User: How can a nanobody grip a protein surface where flat aromatic rings lie exposed among charged and polar side chains? My target is a cold-shock protein from Bacteroidota.

Target sequence: MSPENIPLGIPKLENLPVDPIRSGTVTFFNESKGYGFIRDAQTQESLFVHVNGIAEQIKEGNTVTFQVEKGAKGLNAVKVKRLAK

Starting nanobody: QVQLVESGGGLVQAGGTLKLSCAASGSISDGGYWAWYRQAPGKQRELVASILTSGGTEYADSVKGRFTISKDNAENTLYLRMNSLKPEDTAVYYCKAERYEYYSNEEYWGQGTQVTVSS

The two are predicted to dock like this:
Amino acid sequence: MSPENIPLGIPKLENLPVDPIRSGTVTFFNESKGYGFIRDAQTQESLFVHVNGIAEQIKEGNTVTFQVEKGAKGLNAVKVKRLAK
Amino acid sequence: QVQLVESGGGLVQAGGTLKLSCAASGSISDGGYWAWYRQAPGKQRELVASILTSGGTEYADSVKGRFTISKDNAENTLYLRMNSLKPEDTAVYYCKAERYEYYSNEEYWGQGTQVTVSS
């Protein structure tokens, strides 16, 4: 689905037509429990990330790239990499 | 269950200063994320500023250098100090908080406070 088919507003991740490389900010990361959340820079949506979906160690405040996959409880960030140091 | 209540809005002349407050009815500091959003008539709601649990901040380009986000964890309160206000800053300002849990996040929104900047 292209952006022009969405009502006036920020595109929703669930409506993107391709599995694009996304960027965002790590807003929370709990290293001991192996999970966190990433805020997509374009949609401002918060996505769950499990440590198994992370290629590089991340922490709160990092800028990252990622892809979106549908998980059991909604959309997840996967293939997460730090964008730049 | 958390309730957010904004205050501190009002009418101010261009170049003026306002300080917004957002009081939470419960703690958000553990795994929390706070933000101010704003919505002008006929426009989409946009992020103004955010503050992470660690204290790291982010600002929209249009407000950098003029606005300062801060929080007081002991008072469960988020603040936005707005300096050098412009008519373009006129909007309803909303407080948002997210509490992160394992496998989920909970979003809380305030009802908004009006800021009007006259030229």

Model: It has to cover those rings without leaving nearby polar groups short of partners. All structures and outcomes here are computed, not measured, with each effect drawn from comparing predicted interfaces. Each trial is judged against the reference, the best design so far. Mutations are always in the binder, and numbering runs sequentially along each chain rather than following an antibody scheme.

User: The first trial is Asn105→Trp in CDR3, where the asparagine rests on target Phe37. What happens?

Model: The mutation is predicted to impair binding, and no reliable pose emerges. Tryptophan can stack on phenylalanine, but may be too bulky here.

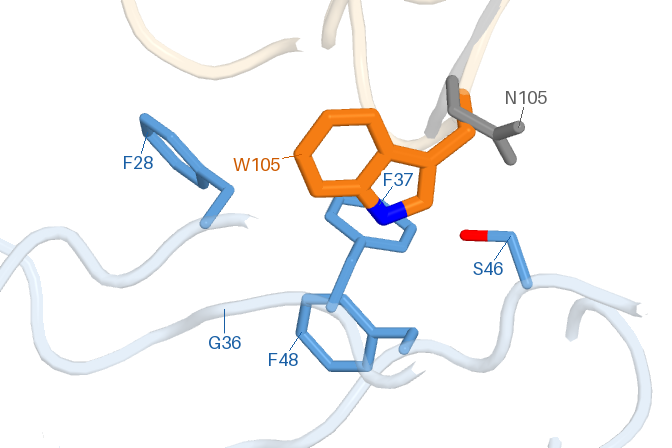
Asn105→Trp, overlaid on the earlier pose near target Phe37 and Phe48, with the old side chain gray, the new one orange and target residues blue. Only one of the repeated predictions is pictured each time, with dashes for its possible hydrogen bonds; the text goes by what most predictions agree on, which may be fewer bonds.

User: What about Gly31→Leu, Thr53→Asn and Glu101→Tyr? In CDR1, Gly31 grazes target Phe28; in CDR2, Thr53 makes a backbone hydrogen bond to target Glu60; and Glu101 brushes target Tyr35 and Phe37.

Model: This variant comes out behind in the prediction. Its placement is uncertain, so the contacts cannot say which mutation hurts.

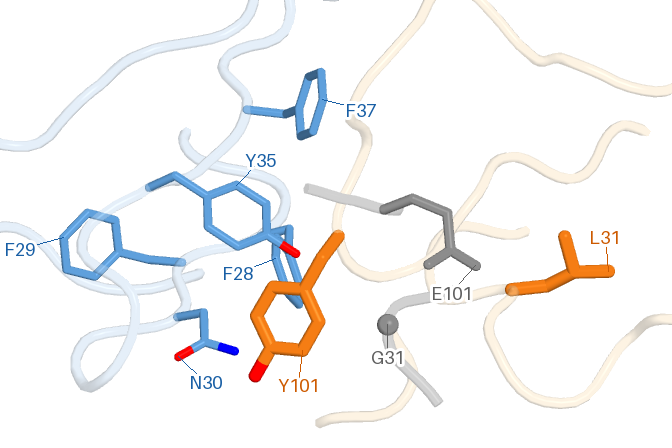
Glu101→Tyr and Gly31→Leu, overlaid on the earlier pose near target Phe28, Tyr35 and Phe37.

User: Suppose we try Tyr33→Ile, Tyr102→Leu and Tyr103→His. These tyrosines contact target Thr27 and Arg39, target Tyr35, and target Phe48 and Lys73, respectively.

Model: Together they are predicted to impair binding, leaving no dependable pose. Replacing all those tyrosines at once may remove too much contact surface.

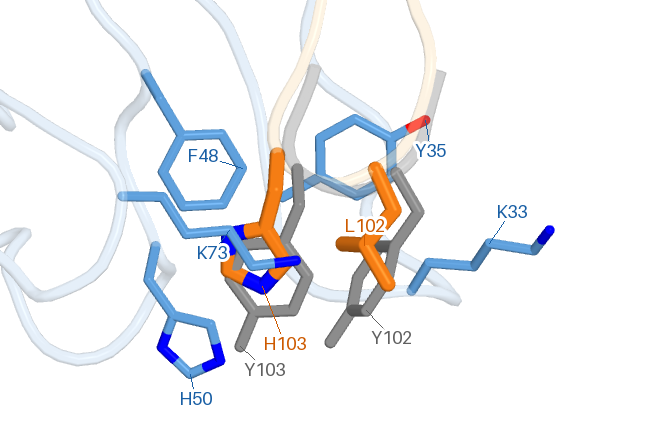
Tyr103→His and Tyr102→Leu beside target Tyr35, Phe48 and Lys73.

User: And Tyr103→Arg alone, replacing the ring against target Phe48 and Lys73?

Model: It also falls behind in the prediction, without a settled pose. A ring can lie against both phenylalanine and lysine's hydrocarbon stem, whereas arginine may be repelled by the lysine's charge.

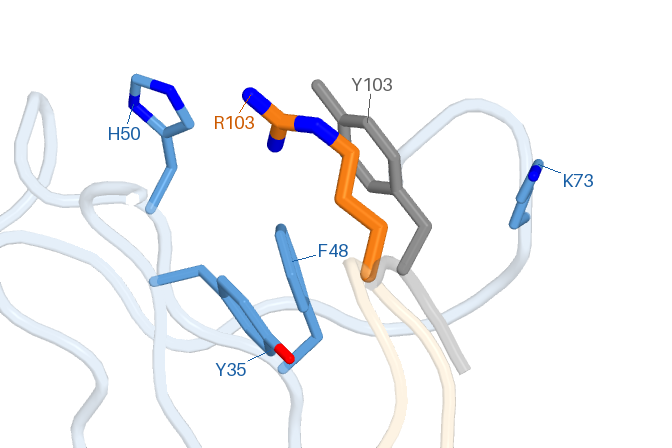
Tyr103→Arg, overlaid on the earlier pose near target Phe48 and Lys73.

User: Next come Gly31→Asp, Thr53→Ser and Tyr102→Ile. Gly31 skims target Phe28, Thr53 has its backbone bond to target Glu60, and Tyr102 packs and backbone-bonds to target Tyr35.

Model: These are predicted to improve binding, and become the reference. Asp31 packs on target Phe28, and Ser53 adds a side-chain hydrogen bond to target Glu60. Ile102 only grazes target Tyr35, whose backbone bond passes to binder Glu101, while the binder's framework Tyr37 engages target Gln44. The added polar contacts may outweigh the lost packing, though no mutation can be credited alone.

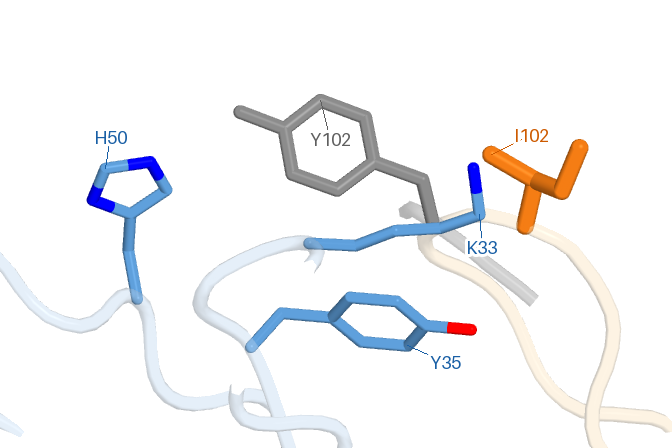
Tyr102→Ile beside target Lys33, Tyr35 and His50.

User: How do Leu52→Phe, Arg99→Glu and Asn105→Ser fare? Leu52 lies on target Thr27 and Glu60, Arg99 has no steady partner, and Asn105 touches target Phe37.

Model: The trio comes out far ahead in the prediction and is carried forward. The pose shifts: Phe52 additionally covers target Gly61, Ser105 stays on target Phe37, and Glu99 remains unpartnered. Binder Asp31 gains a salt bridge to target Lys33, and binder Ile102 now packs and backbone-bonds to target Tyr35. Glycine's missing side chain plausibly leaves room for a flat ring, but the gain belongs to the whole set.

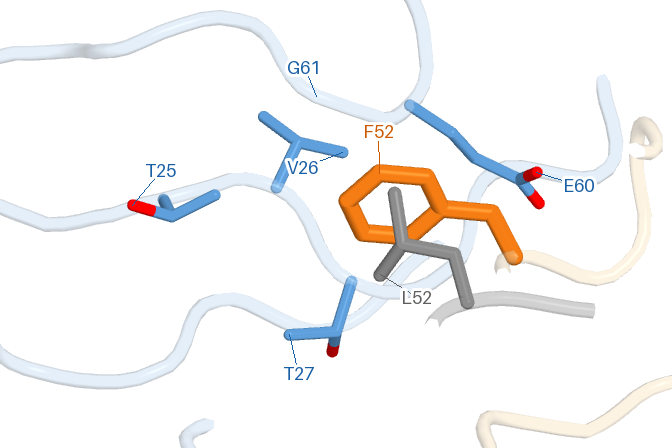
Leu52→Phe beside target Thr27, Glu60 and Gly61.

User: Consider Gly32→Glu, Ser54→Glu and Glu58→Trp. Gly32 brushes target Phe28, Ser54 hydrogen-bonds to target Glu60 through backbone and side chain, and Glu58 makes no lasting contact.

Model: Binding is predicted to be greatly impaired. Glu54 keeps the backbone bond but trades the hydroxyl's bond for a negative charge beside target Glu60, a likely source of repulsion. Glu32 and Trp58 find no steady partners.

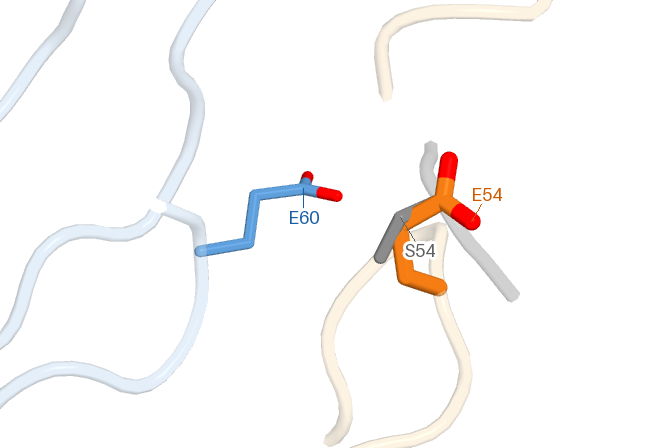
Ser54→Glu beside target Glu60.

User: What of Tyr100→Ser, Glu101→Asp and Glu107→Asn? Tyr100 hydrogen-bonds to target Thr27 and packs on it, Phe28 and Phe37. Glu101 lightly touches target Tyr35 and Phe37, and Glu107 has no regular contact.

Model: The prediction puts this far behind, with no trustworthy pose. Losing Tyr100 is the likeliest cause, since serine cannot span that aromatic patch.

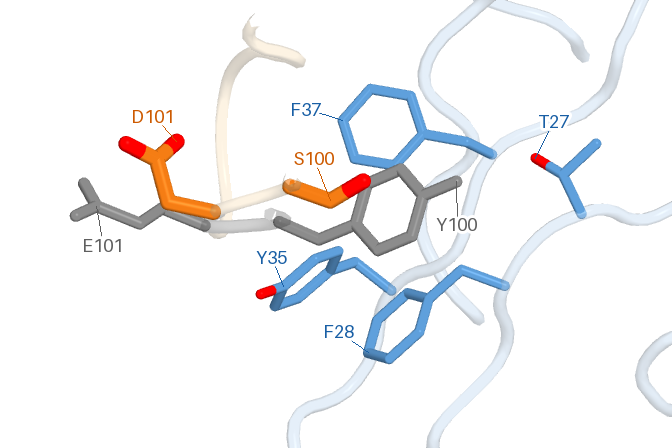
Tyr100→Ser and Glu101→Asp near target Thr27, Phe28, Tyr35 and Phe37.

User: Take Ser54→Lys, Tyr100→Val and Ser104→Ile. Ser54 bonds to target Glu60, Tyr100 spans target Thr27, Phe28 and Phe37, and Ser104 grazes that Phe37.

Model: The combination is predicted to impair binding. In a shifted pose, Val100 packs on target Phe28, Tyr35 and Phe37 but loses Thr27. Lys54 lies against target Glu60 without a salt bridge, and Ile104 still only skims target Phe37. Binder Asp31 also loses its salt bridge, so the new packing seems not to repay the lost polar contacts.

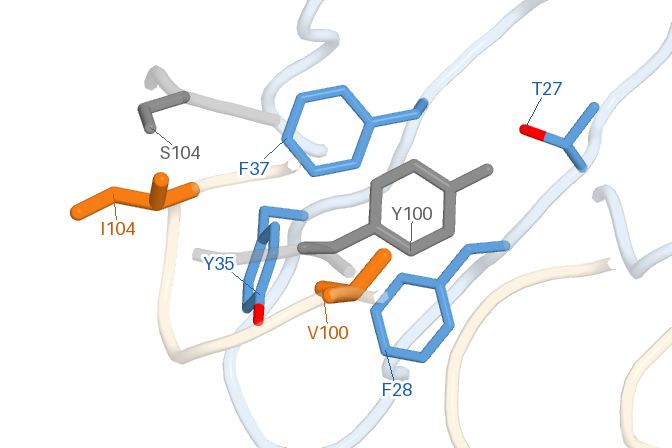
Tyr100→Val and Ser104→Ile near target Thr27, Phe28, Tyr35 and Phe37.

User: How about Phe52→Ile, Ser53→Ala and Ser105→Gln? On the target, Phe52 covers Thr27, Glu60 and Gly61, Ser53 touches Phe28 and bonds to Glu60, and Ser105 meets Phe37.

Model: They land far behind in the prediction, and the pose is unresolved. CDR2 gives up both a ring and a hydroxyl, which may loosen its hold around target Glu60.

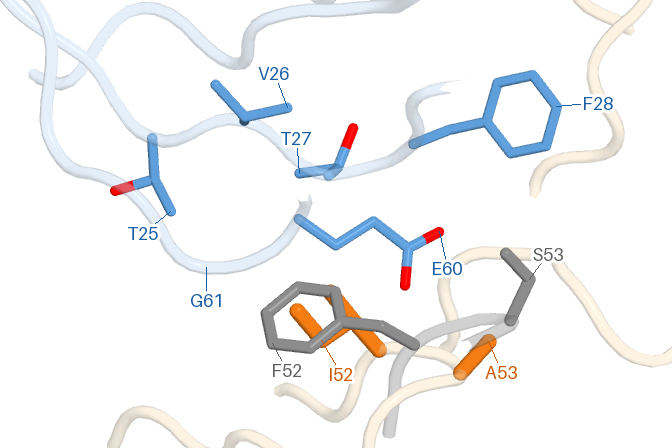
Phe52→Ile and Ser53→Ala near target Thr27, Phe28, Glu60 and Gly61.

User: Now Asp31→Ser, Tyr103→Phe and Ser105→Gly. Their present target partners are Phe28 and Lys33, Phe48 and Lys73, and Phe37, respectively.

Model: This set is predicted to impair binding severely, with no convincing placement. Serine cannot form the salt bridge and glycine may loosen CDR3, so the loss need not come from the missing tyrosine hydroxyl.

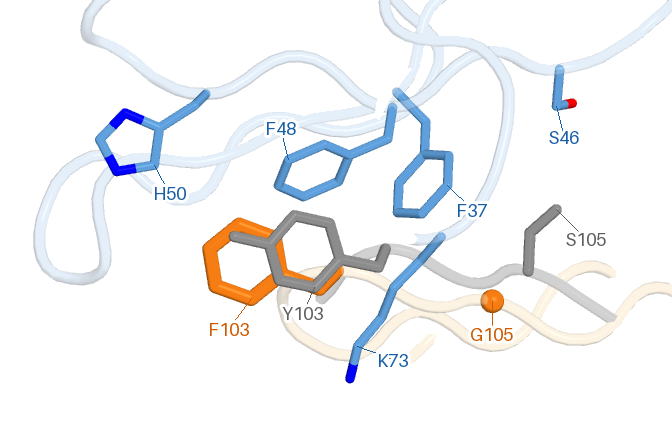
Tyr103→Phe and Ser105→Gly near target Phe37, Phe48 and Lys73.

User: What follows from Phe52→Tyr, Ile102→Tyr and Ser105→Pro? Phe52 sits over target Thr27, Glu60 and Gly61, Ile102 against target Tyr35 and Phe48, and Ser105 on target Phe37.

Model: The variant finishes far behind in the prediction and has no clear pose. An added hydroxyl might crowd position 52, or proline might distort CDR3, but this trial cannot separate them.

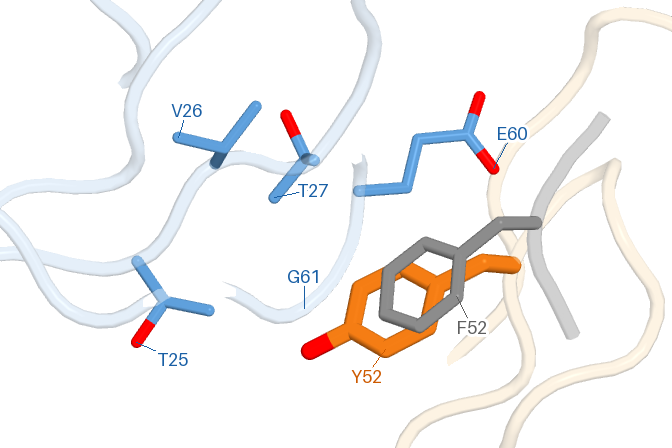
Phe52→Tyr near target Thr27, Glu60 and Gly61.

User: And Tyr33→Ser by itself? The tyrosine packs on target Thr27 and hydrogen-bonds to target Arg39.

Model: It is predicted to improve binding and joins the reference. Ser33 hardly reaches target Thr27, but binder Glu58 now packs and hydrogen-bonds to target Thr25. Removing the ring may let CDR2 settle closer, so a residue that makes contacts can still be in the way.

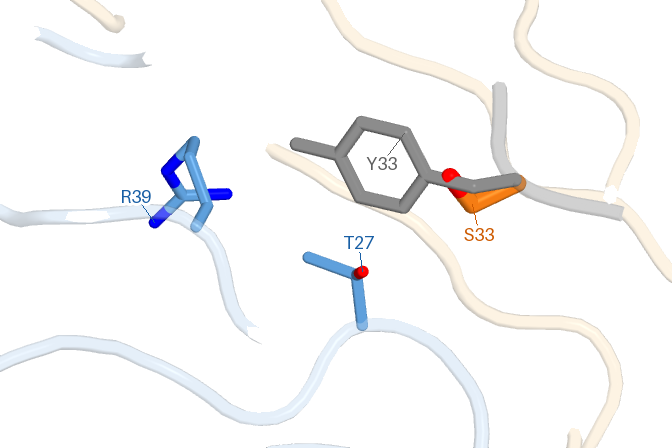
Tyr33→Ser beside target Thr27 and Arg39.

User: Suppose we make Asp31→Leu, Ser54→Arg and Ser105→Leu. Asp31 contacts target Phe28 and Lys33, Ser54 bonds to target Glu60, and Ser105 rests on target Phe37.

Model: A large impairment of binding is predicted. Leu31 loses the salt bridge and only brushes target Phe28, while Leu105 still packs on target Phe37. Arg54 keeps the backbone bond to target Glu60 but, like lysine, forms no salt bridge. That glutamate appears to prefer a short hydrogen-bond donor to a long opposite charge.

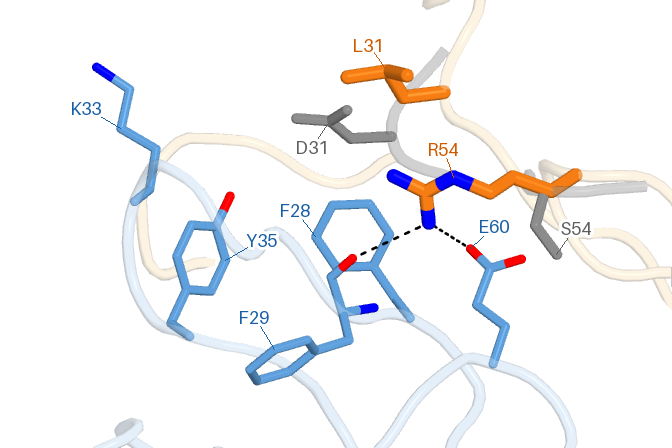
Ser54→Arg and Asp31→Leu near target Phe28, Lys33 and Glu60.

User: What about Gly32→His, Ser104→Tyr and Glu106→Thr? Only Ser104 has even a light steady contact, with target Phe37.

Model: This comes out ahead in the prediction, giving a new reference. His32 grazes target Thr27 and Phe28, Tyr104 skims target Phe37 and Lys73, and Thr106 stays unengaged. Such faint contacts do not clearly explain the gain.

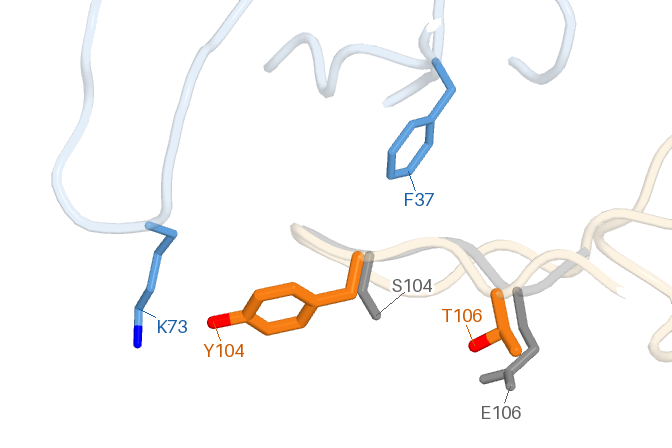
Ser104→Tyr and Glu106→Thr with target Phe37 and Lys73.

User: Does Tyr104→Leu matter, given the ring's light touch on target Phe37 and Lys73?

Model: Predicted binding is essentially unchanged, so Tyr104 stays. Leucine brushes only target Phe37, suggesting that this peripheral position does not need a ring.

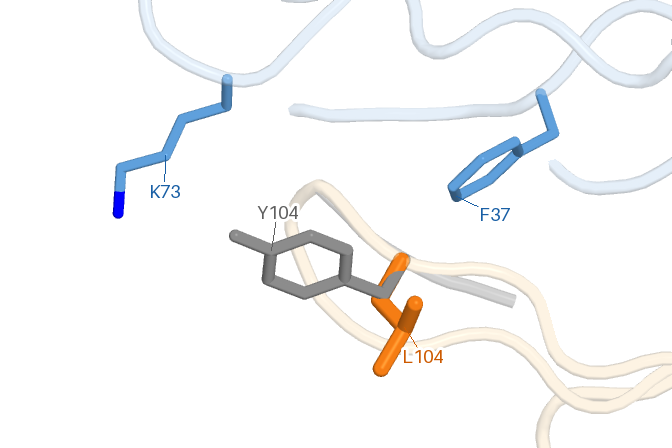
Tyr104→Leu near target Phe37 and Lys73.

User: And Ile102→Tyr alone? The isoleucine packs on target Tyr35 and Phe48, with a backbone bond to that Tyr35.

Model: It comes out about level in the prediction, and Ile102 is kept. Tyr102 preserves the packing and hydrogen-bonds to target His50, while binder Tyr104 bonds to target Lys73, but the backbone bond disappears, perhaps offsetting those gains. This tolerance points toward Tyr52 or Pro105 in the earlier loss, although the reference has since changed.

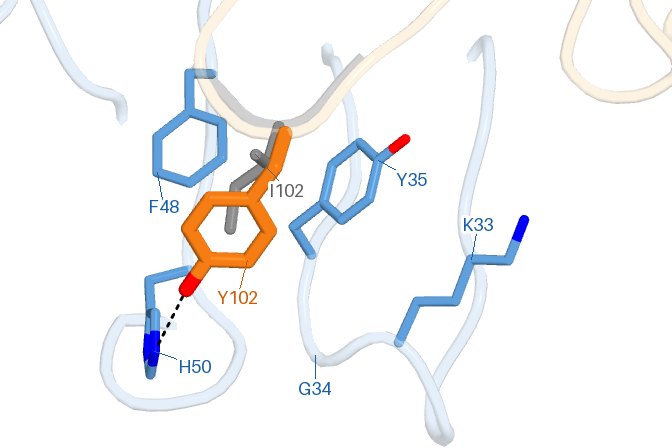
Ile102→Tyr beside target Tyr35, Phe48 and His50.

User: Which design is best overall, and what does this target want?

Model: The best is the current reference, far ahead of the start in the prediction and with a confidently modelled interface.

Final nanobody: QVQLVESGGGLVQAGGTLKLSCAASGSISDDHSWAWYRQAPGKQRELVASIFSSGGTEYADSVKGRFTISKDNAENTLYLRMNSLKPEDTAVYYCKAEEYEIYYSTEYWGQGTQVTVSS

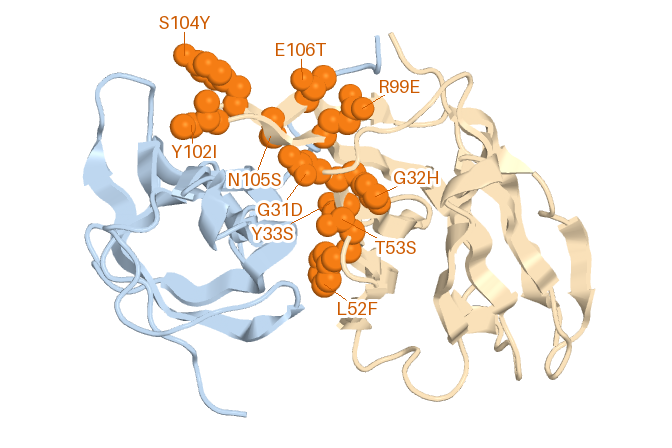
The whole final complex, with the target pale blue, the binder pale orange and side chains that differ from the start as orange spheres.

The predictions favor covering the target's aromatic face with CDR3: Tyr100 across target Thr27, Phe28 and Phe37, isoleucine or tyrosine at 102 against target Tyr35 and Phe48, Tyr103 against target Phe48 and Lys73, and a small serine at 105 on target Phe37. In CDR2, they favor Phe52 over target Gly61, with serines at 53 and 54 bonding to target Glu60. In CDR1, they favor Asp31 paired with target Lys33 and a small residue at 33. Around this core, binder Glu58 engages target Thr25 and Arg39, while binder Ser50, Tyr37 and Glu98 hydrogen-bond to target Arg39, Gln44 and Ser46, respectively.

The predictions disfavor tryptophan at binder position 105 and arginine at 103. Long charged residues at 54, smaller ones at 100 and removal of Asp31 also look best avoided, though that evidence comes only from combined mutations.